Side-chain replacements in a nanobody against a Galbibacter lipocalin

The target is a lipocalin family protein from Galbibacter.

Target sequence: MKRFLFFSLLTLFITFTSCSNDDDGYTPYNQRLIGQWFLTGVTQNGMLTAPDECTSQTYLNFVNLEDVITQSYGKDMNDVCNSTAAEAFKYAVSENLQLVLFDDEEAFNIFDIIDLTGNELTIEDSGNGIQLVFQK

Starting nanobody (VHH), numbered sequentially along the chain: EVQLVESGGGLVQPGGSLRLSCAASGFTLSKSNMSWVRQAPGKGLEWVSYISSLFDLTNYADSVKGRFTISRDNSKNTLYLQMNSLRAEDTASYYCARWNPPYKTYDVWGQGTLVTVSS

In silico complex, binder last:
């Protein structure tokens, strides 16, 4: 009870007293994510790499508070720029600032939110530590 | 029902090449995060390479960077590891494995394929 009560009190202060200047501190991350974000950087082992002209068309479009559309772009083995079909997922942001993308099948992707400003989103793939930078 | 089956291992001389295949059944490979992991005789598991389901992001262990290439063919539900410039220290059983992000563990493993690099 004492340890649970202490943890509950700390959680309550965090949920009511957010000091982020991105919004008034109780706007959900879902609302702050709304919009279309284009890939501008990939950081791996401390090395930031800007994507090429093709790959930079890759985007996350948080259409509303629950739905995200994404499309990946990349060059094929003939050096021709191609894309996936646009894919739709549900999304959520956990209390531990994880962006979770999932569908009704077994697709389940988790990214740690490293930074979110009004125009920049940095996430990290939980499986390999690759960081992605997106900009509005 | 969910299964991974590796193939393509064998005996190869130093400097040679092999392509490993990992056929997936019972799930959609393109929606999964996948790794290659190897185990040298008498050693622990060593992560080799990873490909994400979103954005096809790839990463490699420093020991194989520039020599190995992970890829997949979604129409065949198959993962590949192209291994070039093979060295004796690449001798290992190679496994493909599916990353399960909610539990932060690999939840499906293949039985492995043995690669022996010997002069």
């Amino acid at each position: 009870m004492k340890r649970f009560l202490f943890f509950s009190l700390l959680t309550l202060f965090i949920t009511f007293t957010s000091c982020s200047n991105d919004d008034d501190g109780y706007t959900p991350y879902n609302q702050r994510l709304i919009g279309q974000w284009f890939l501008t950087g990939v950081t791996q082992n401390g090395m930031l790499t800007a994507p090429d002209e093709c790959t930079s068309q890759t985007y996350l479009n948080f259409v509303n508070l629950e739905d995200v559309i994404t499309q990946s772009y990349g060059k094929d083995m003939n050096d021709v720029c191609n894309s996936t079909a646009a894919e739709a997922f549900k999304y959520a942001v956990s209390e531990n600032l994880q962006l979770v993308l999932f569908d009704d099948e077994e697709a389940f992707n988790i990214f740690d939110i490293i930074d979110l400003t009004g125009n920049e989103l940095t996430i990290e793939d939980s499986g390999n530590g690759i960081q992605l930078v997106f900009q509005k | 029902e969910v299964q991974l089956v590796e193939s393509g291992g064998g005996l190869v001389q130093p400097g040679g090449s092999l392509r490993l295949s990992c056929a997936a059944s019972g799930f959609t490979l393109s929606k999964s995060n996948m790794s290659w992991v190897r185990q040298a005789p008498g050693k622990g598991l060593e992560w080799v390479s990873y490909i994400s389901s979103l954005f096809d992001l790839t990463n490699y262990a420093d020991s194989v960077k520039g020599r190995f290439t992970i890829s997949r063919d979604n129409s065949k539900n198959t993962l590949y590891l192209q291994m070039n410039s093979l060295r004796a220290e690449d001798t290992a059983s190679y496994y493909c494995a599916r990353w399960n992000p909610p539990y932060k563990t690999y939840d499906v493993w293949g039985q492995g394929t043995l690669v022996t690099v010997s002069s």

All structures and binding effects described here are computed, not measured.

The Ser53Asp/Leu54Arg replacements are predicted to compromise affinity severely. In the binder's CDR2, Ser53 hydrogen-bonds to target Asn109 and Leu54 lies against target Phe89, Asn109 and Phe111. The candidate yields no reliable complex, possibly because charges suit this partly aromatic surface poorly. The starting sequence remains the working design.

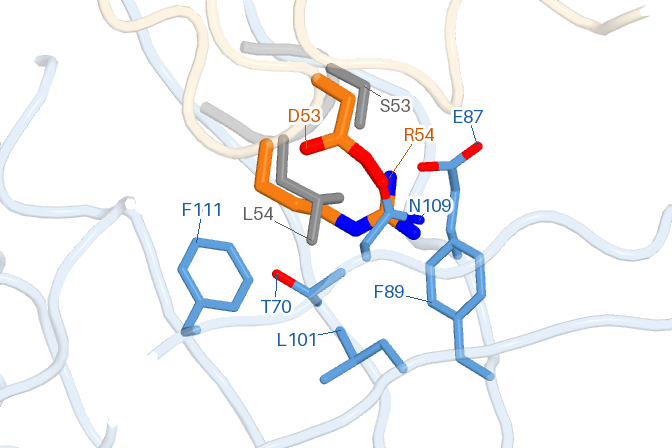
Leu54Arg/Ser53Asp near target Phe89, Asn109 and Phe111, with old side chains in gray, new ones in orange and target residues in blue. Each close-up shows one of several predicted models, with close polar atoms joined by dashes; a bond that most other predictions lack is treated as absent in the text.

Tyr50Trp/Phe55Gly/Leu57Gly/Thr58Asp renders the binder far less potent in the predictions, with no dependable binding geometry. The glycines remove side chains covering target Leu60, Ile130, Leu132 and Phe134, and tryptophan lacks the hydroxyl that Tyr50 can offer target Asp125. Lost hydrophobic burial is a likely cause.

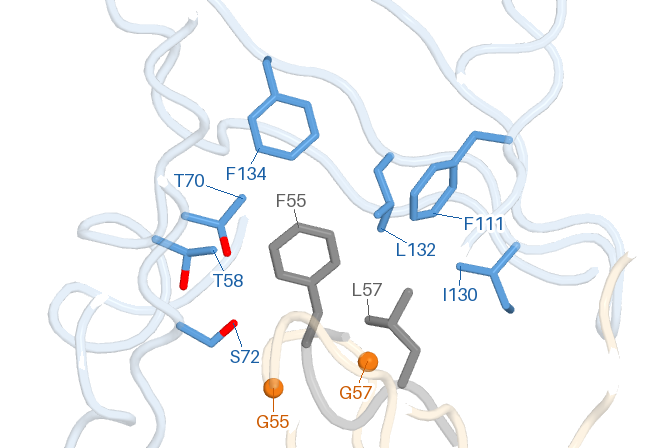
Phe55Gly/Leu57Gly near target Ile130, Leu132 and Phe134.

In simulations, the Lys31Arg/Asp56Phe variant is predicted to bind more favorably and becomes the working design. Binder Asp56 makes no lasting contact, whereas Phe56 rests on target Ser72, Tyr73, Gly74 and Thr84, and neighboring Phe55 now reaches target Phe111. In CDR1, Arg31 keeps the salt bridge to target Asp103 but loses target Glu105 and Ala107, so the added aromatic surface is the likelier source of the gain.

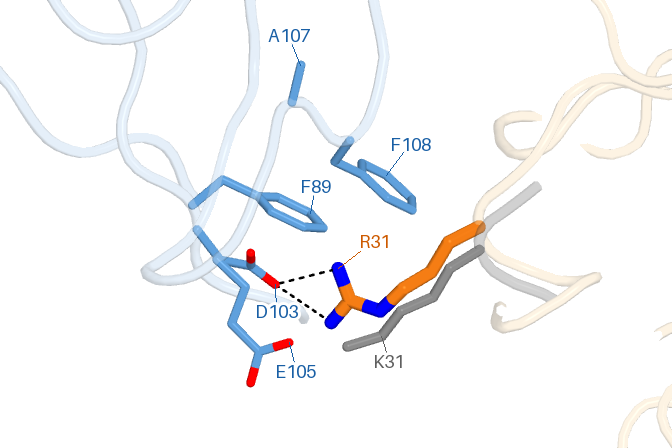
Lys31Arg near target Asp103, Glu105 and Ala107.

The Arg31Lys/Ser52Gly/Leu54Ile/Asn100Asp replacements are expected to leave affinity about unchanged and are not adopted. Binder Lys31 still pairs with target Asp103, while Ile54 keeps target Phe111 and trades Asn109 for Phe108. Charge and hydrophobic character are conserved at these sites, and binder positions 52 and 100 contribute little contact.

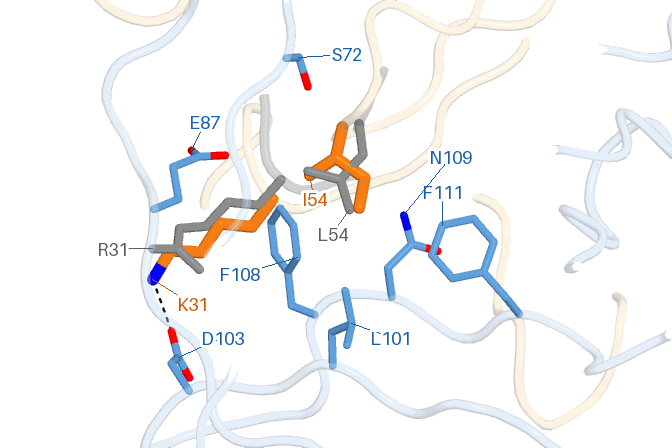
Leu54Ile/Arg31Lys near target Asp103, Phe108 and Phe111.

Phe55Leu/Pro101Tyr/Pro102His makes the binder much less potent in the model. The smaller Leu55 no longer reaches target Leu60 or Leu132, suggesting an underfilled hydrophobic site. In CDR3, Tyr101 adds target Phe108 and Asn109, but His102 loses target Ile110.

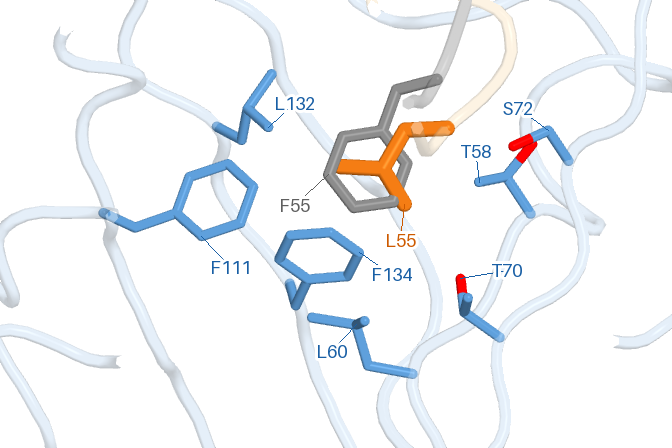
Phe55Leu near target Leu60, Phe111, Leu132 and Phe134.

The Ser53Ala/Pro101Ser/Tyr103Asp variant is computed to bind about as favorably as the working design, which is retained. Binder Ala53 cannot hydrogen-bond to target Asn109, but Ser101 forms hydrogen bonds to target Ser126 and the Ile110 backbone, which may compensate. Binder position 103 has no persistent contact in either form.

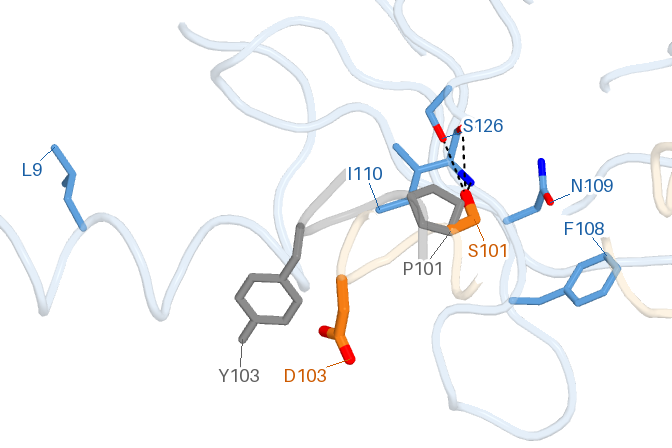
Pro101Ser/Tyr103Asp with target Asn109, Ile110 and Ser126.

The Arg31Lys/Tyr50His/Leu54Tyr/Tyr106Phe replacements lower predicted affinity. Binder His50 bonds to the backbone of target Gly127 but gives up the hydrogen bond to Asp125, and Tyr54 touches target Phe89 while losing Phe111. Either loss could matter, since Lys31 preserves its salt bridge and binder position 106 stays clear of the target.

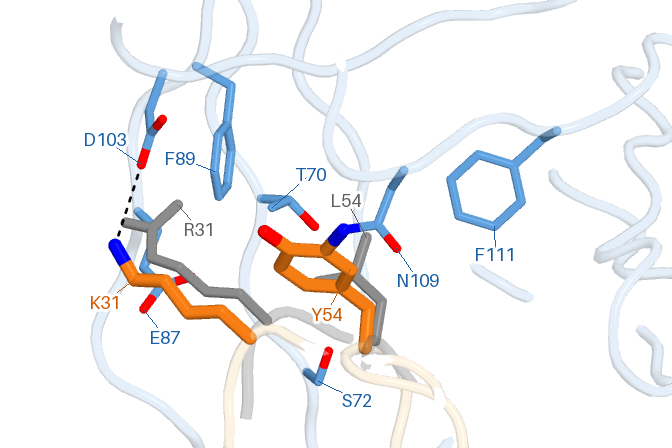
Leu54Tyr/Arg31Lys near target Phe89, Asp103 and Phe111.

Leu54Ile/Phe55Gln leaves the binder far less potent by computation. Polar Gln55 abandons the hydrophobic site around target Leu60, Phe111, Leu132 and Phe134 for Thr84, its backbone bond to target Ser72 disappears, and the binder shifts. Because Ile54 is tolerated in an earlier combination, loss of the Phe55 ring is the probable cause.

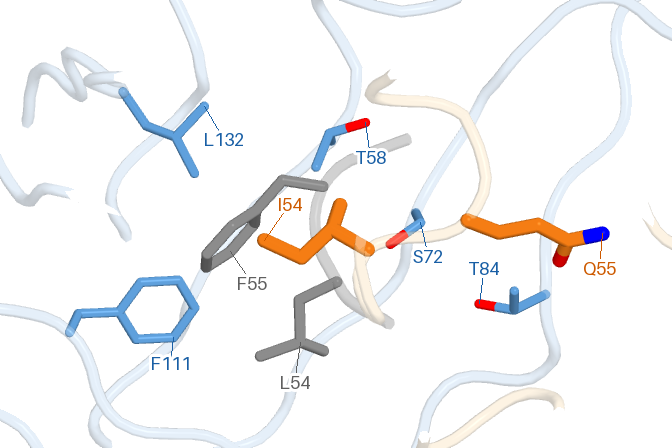
Phe55Gln/Leu54Ile near target Thr84, Phe111 and Leu132, with the old binder superimposed on the new pose.

The Arg31Ser/Tyr50Leu/Ser53Thr/Tyr103Asn variant is predicted to bind much less favorably and finds no trustworthy placement in simulations. Binder Ser31 cannot form a salt bridge with target Asp103, and Leu50 has no group to hydrogen-bond with target Asp125. Removing both polar anchors plausibly explains the result.

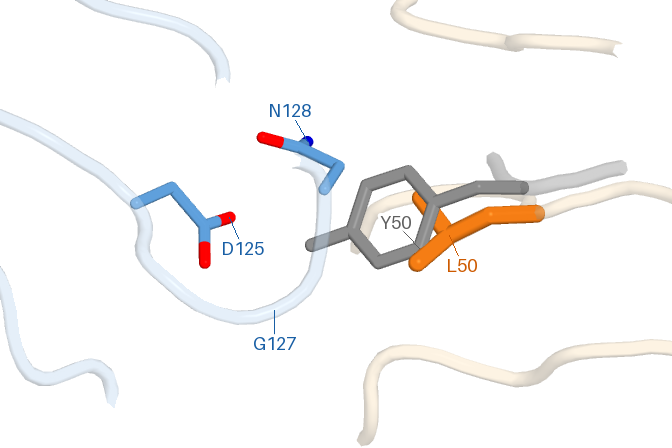
Tyr50Leu near target Asp125, Gly127 and Asn128.

The Leu54Ile/Pro102Leu/Tyr103Lys/Lys104Leu replacements are predicted to compromise affinity. Binder Ile54 keeps target Phe111 and Leu102 gains target Phe108, but Tyr50 loses its close fit against target Asp125. Leu104 also removes a positive charge near target Asp112. The contacts single out no cause.

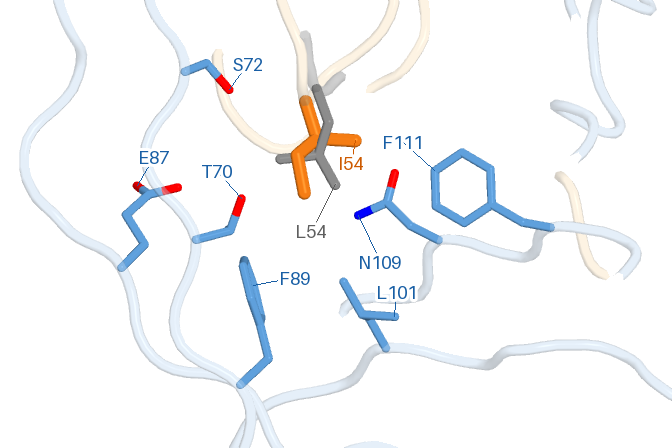
Leu54Ile near target Thr70, Asn109 and Phe111.

Arg31Val/Ser53Glu/Leu54Thr/Tyr103Met renders the modelled binder far less potent, and no credible complex emerges. Val31 removes the charge that pairs with target Asp103, Thr54 offers target Phe111 less hydrophobic surface, and Glu53 puts a long acidic side chain where serine meets target Asn109. Any of these may contribute.

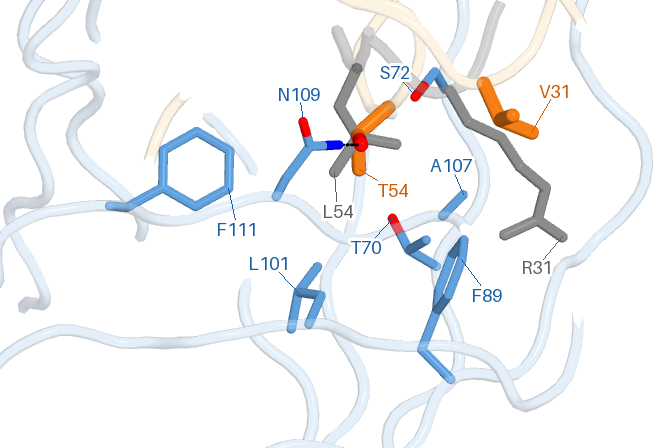
Leu54Thr/Arg31Val near target Phe89, Asn109 and Phe111.

The Leu54Gln/Trp99Ile/Tyr103His variant is computed to bind less favorably than the working design. Binder Gln54 exchanges target Asn109 and Phe111 for Phe89. Ile99 loses the tryptophan's contacts with target Ser126 and Gly127, and Tyr50 also loosens there, suggesting that the two binder aromatics jointly grip this target loop.

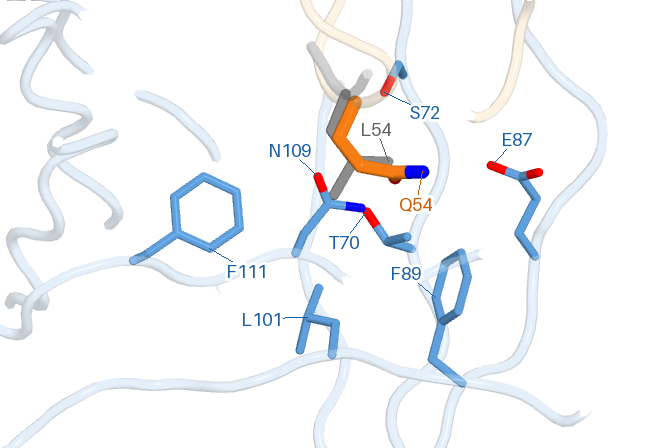
Leu54Gln near target Phe89, Asn109 and Phe111.

The Phe56Pro/Pro101Arg/Lys104Gly replacements sharply reduce predicted affinity. Binder Pro56 retains only target Ser72 from the surface that phenylalanine covers, and Arg101 merely grazes target Ile110 and Ser126. Binder Asn33 also loses its hydrogen bond to target Asn109. New contacts from binder Tyr50 and Asn59 apparently do not make up the difference.

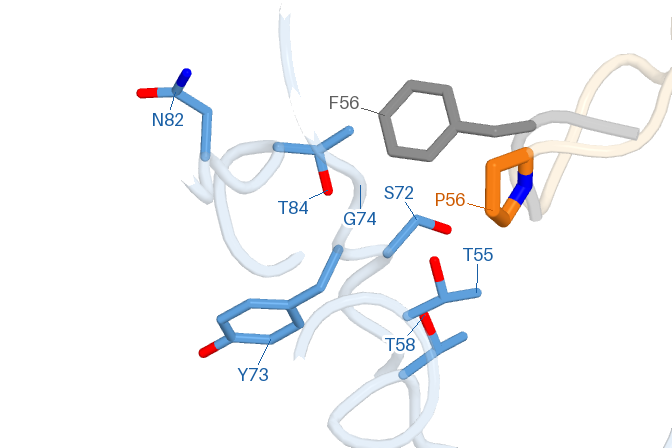
Phe56Pro near target Ser72, Tyr73, Gly74 and Thr84.

Arg31Lys/Ser52Gly/Pro102Phe/Thr105Ser makes the binder more potent in the model and is carried forward. Binder Pro102 touches only target Ile110, whereas Phe102 spans the strand from Ala107 to Ile110. Lys31 and Gly52 appear in an earlier neutral candidate and Ser105 makes no steady contact, so the broad ring probably supplies the gain.

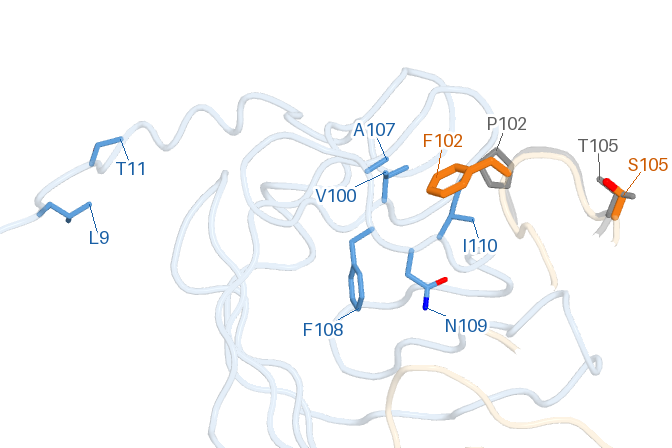
Pro102Phe/Thr105Ser with target Ala107, Phe108, Asn109 and Ile110.

In simulations, the Thr58Asp/Pro101Ile variant is predicted to bind less favorably than the new working design. Binder Asp58 gains a backbone hydrogen bond to target Gln44, and Ile101 extends from target Ile110 to Phe108 and Asn109. These additions do not explain the decline, although extra bulk at 101 or extra charge on an acidic interface might.

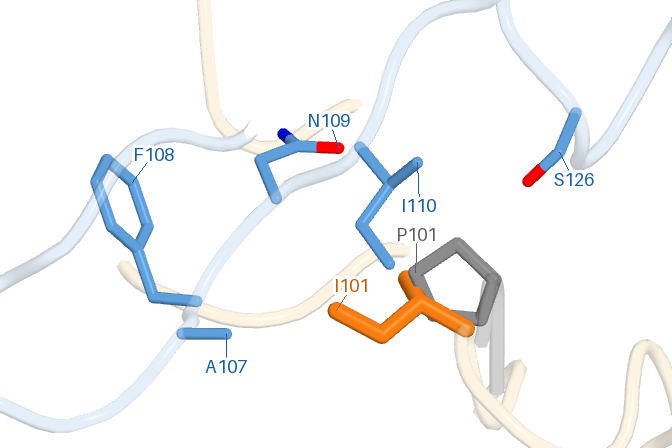
Pro101Ile near target Phe108, Asn109 and Ile110.

The Lys31Arg/Gly52Pro/Lys104Arg/Ser105Ala replacements boost predicted affinity and enter the working design. Binder Arg31 now bridges target Glu87 as well as Asp103 and lies against Phe89 and Phe108, while Arg104 preserves the salt bridge to target Asp112. Phe102 gains target Val100, though Asn33 loses its bond to target Asn109. Arginine's broad charged group may help, as might stiffening of CDR2 by Pro52, but neither is isolated.

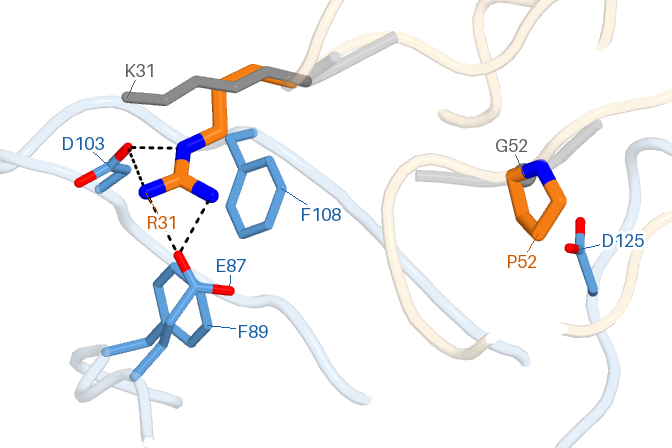
Lys31Arg/Gly52Pro with target Glu87, Phe89, Asp103 and Asp125.

Leu57Gln/Asn100Asp/Tyr103Lys renders the binder more potent by computation and is adopted. Binder Gln57 touches target Val42 and Leu132 just as leucine does, and binder positions 100 and 103 still have no lasting target partner. The contacts leave this gain unexplained.

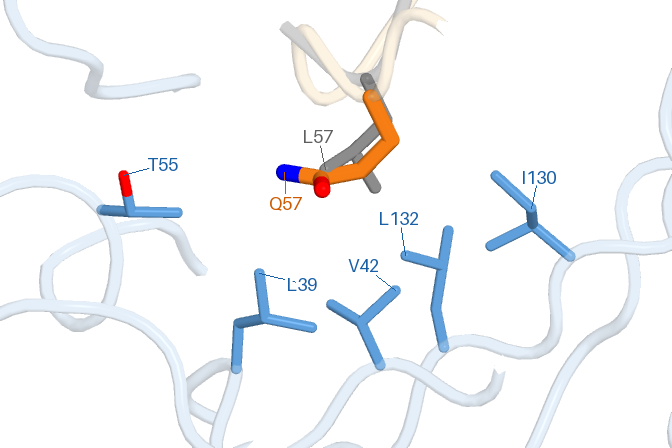
Leu57Gln near target Val42, Ile130 and Leu132.

The Leu54His/Phe55Leu/Phe102Tyr variant is expected to bind much less favorably than the working design. Binder His54 hydrogen-bonds to target Glu87 but leaves Phe111, and Arg31 loses its bridge to that glutamate. Leu55 keeps only target Leu60 and Phe111, Tyr102 keeps only target Ala107 and Ile110, and Phe56 slips off target Tyr73 and Gly74. This widespread loss of packing probably outweighs the new bond.

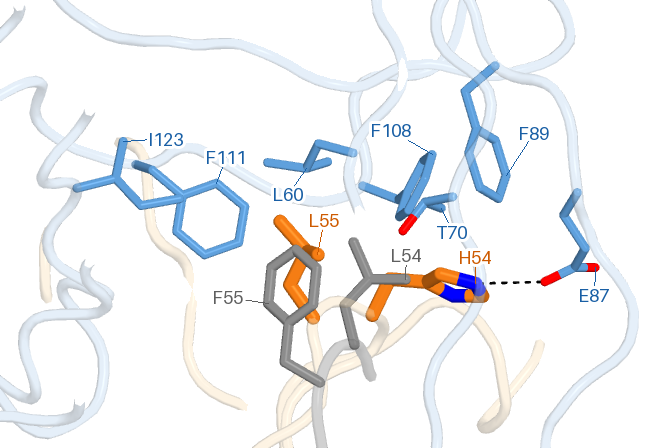
Phe55Leu/Leu54His near target Leu60, Glu87 and Phe111.

The best design overall is the one reached with Leu57Gln/Asn100Asp/Tyr103Lys. It has a confidently modelled interface and is predicted to bind far better than the start, from which it differs by Lys31Arg/Ser52Pro/Asp56Phe/Leu57Gln/Asn100Asp/Pro102Phe/Tyr103Lys/Lys104Arg/Thr105Ala.

Final sequence: EVQLVESGGGLVQPGGSLRLSCAASGFTLSRSNMSWVRQAPGKGLEWVSYIPSLFFQTNYADSVKGRFTISRDNSKNTLYLQMNSLRAEDTASYYCARWDPFKRAYDVWGQGTLVTVSS

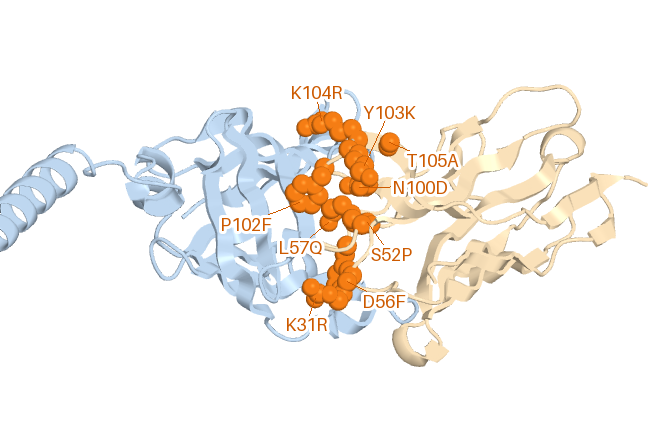
The final complex, with the target in pale blue, the binder in pale orange and side chains that differ from the start as orange spheres.

The predictions favor a binder with phenylalanine at three positions: 55 in the hydrophobic site formed by target Leu60, Phe111, Ile123, Leu132 and Phe134, 56 over target Ser72 to Gly74, and 102 along target Ala107 to Ile110. Binder position 54 suits leucine, or possibly isoleucine, against target Phe111. Around this core, they favor arginine at 31 for target Glu87 and Asp103, a basic residue at 104 for target Asp112, and Tyr50 and Trp99 against target Asp125 to Asn128. Small residues suit binder positions 53 and 101, while 57 accepts glutamine and 100 and 103 accept charge.

Although the replacements are only tested in combination, the predictions argue against shrinking the aromatic anchors, making binder positions 54 or 55 polar, placing an acid at 53, enlarging 101 or removing the positive charge at 31.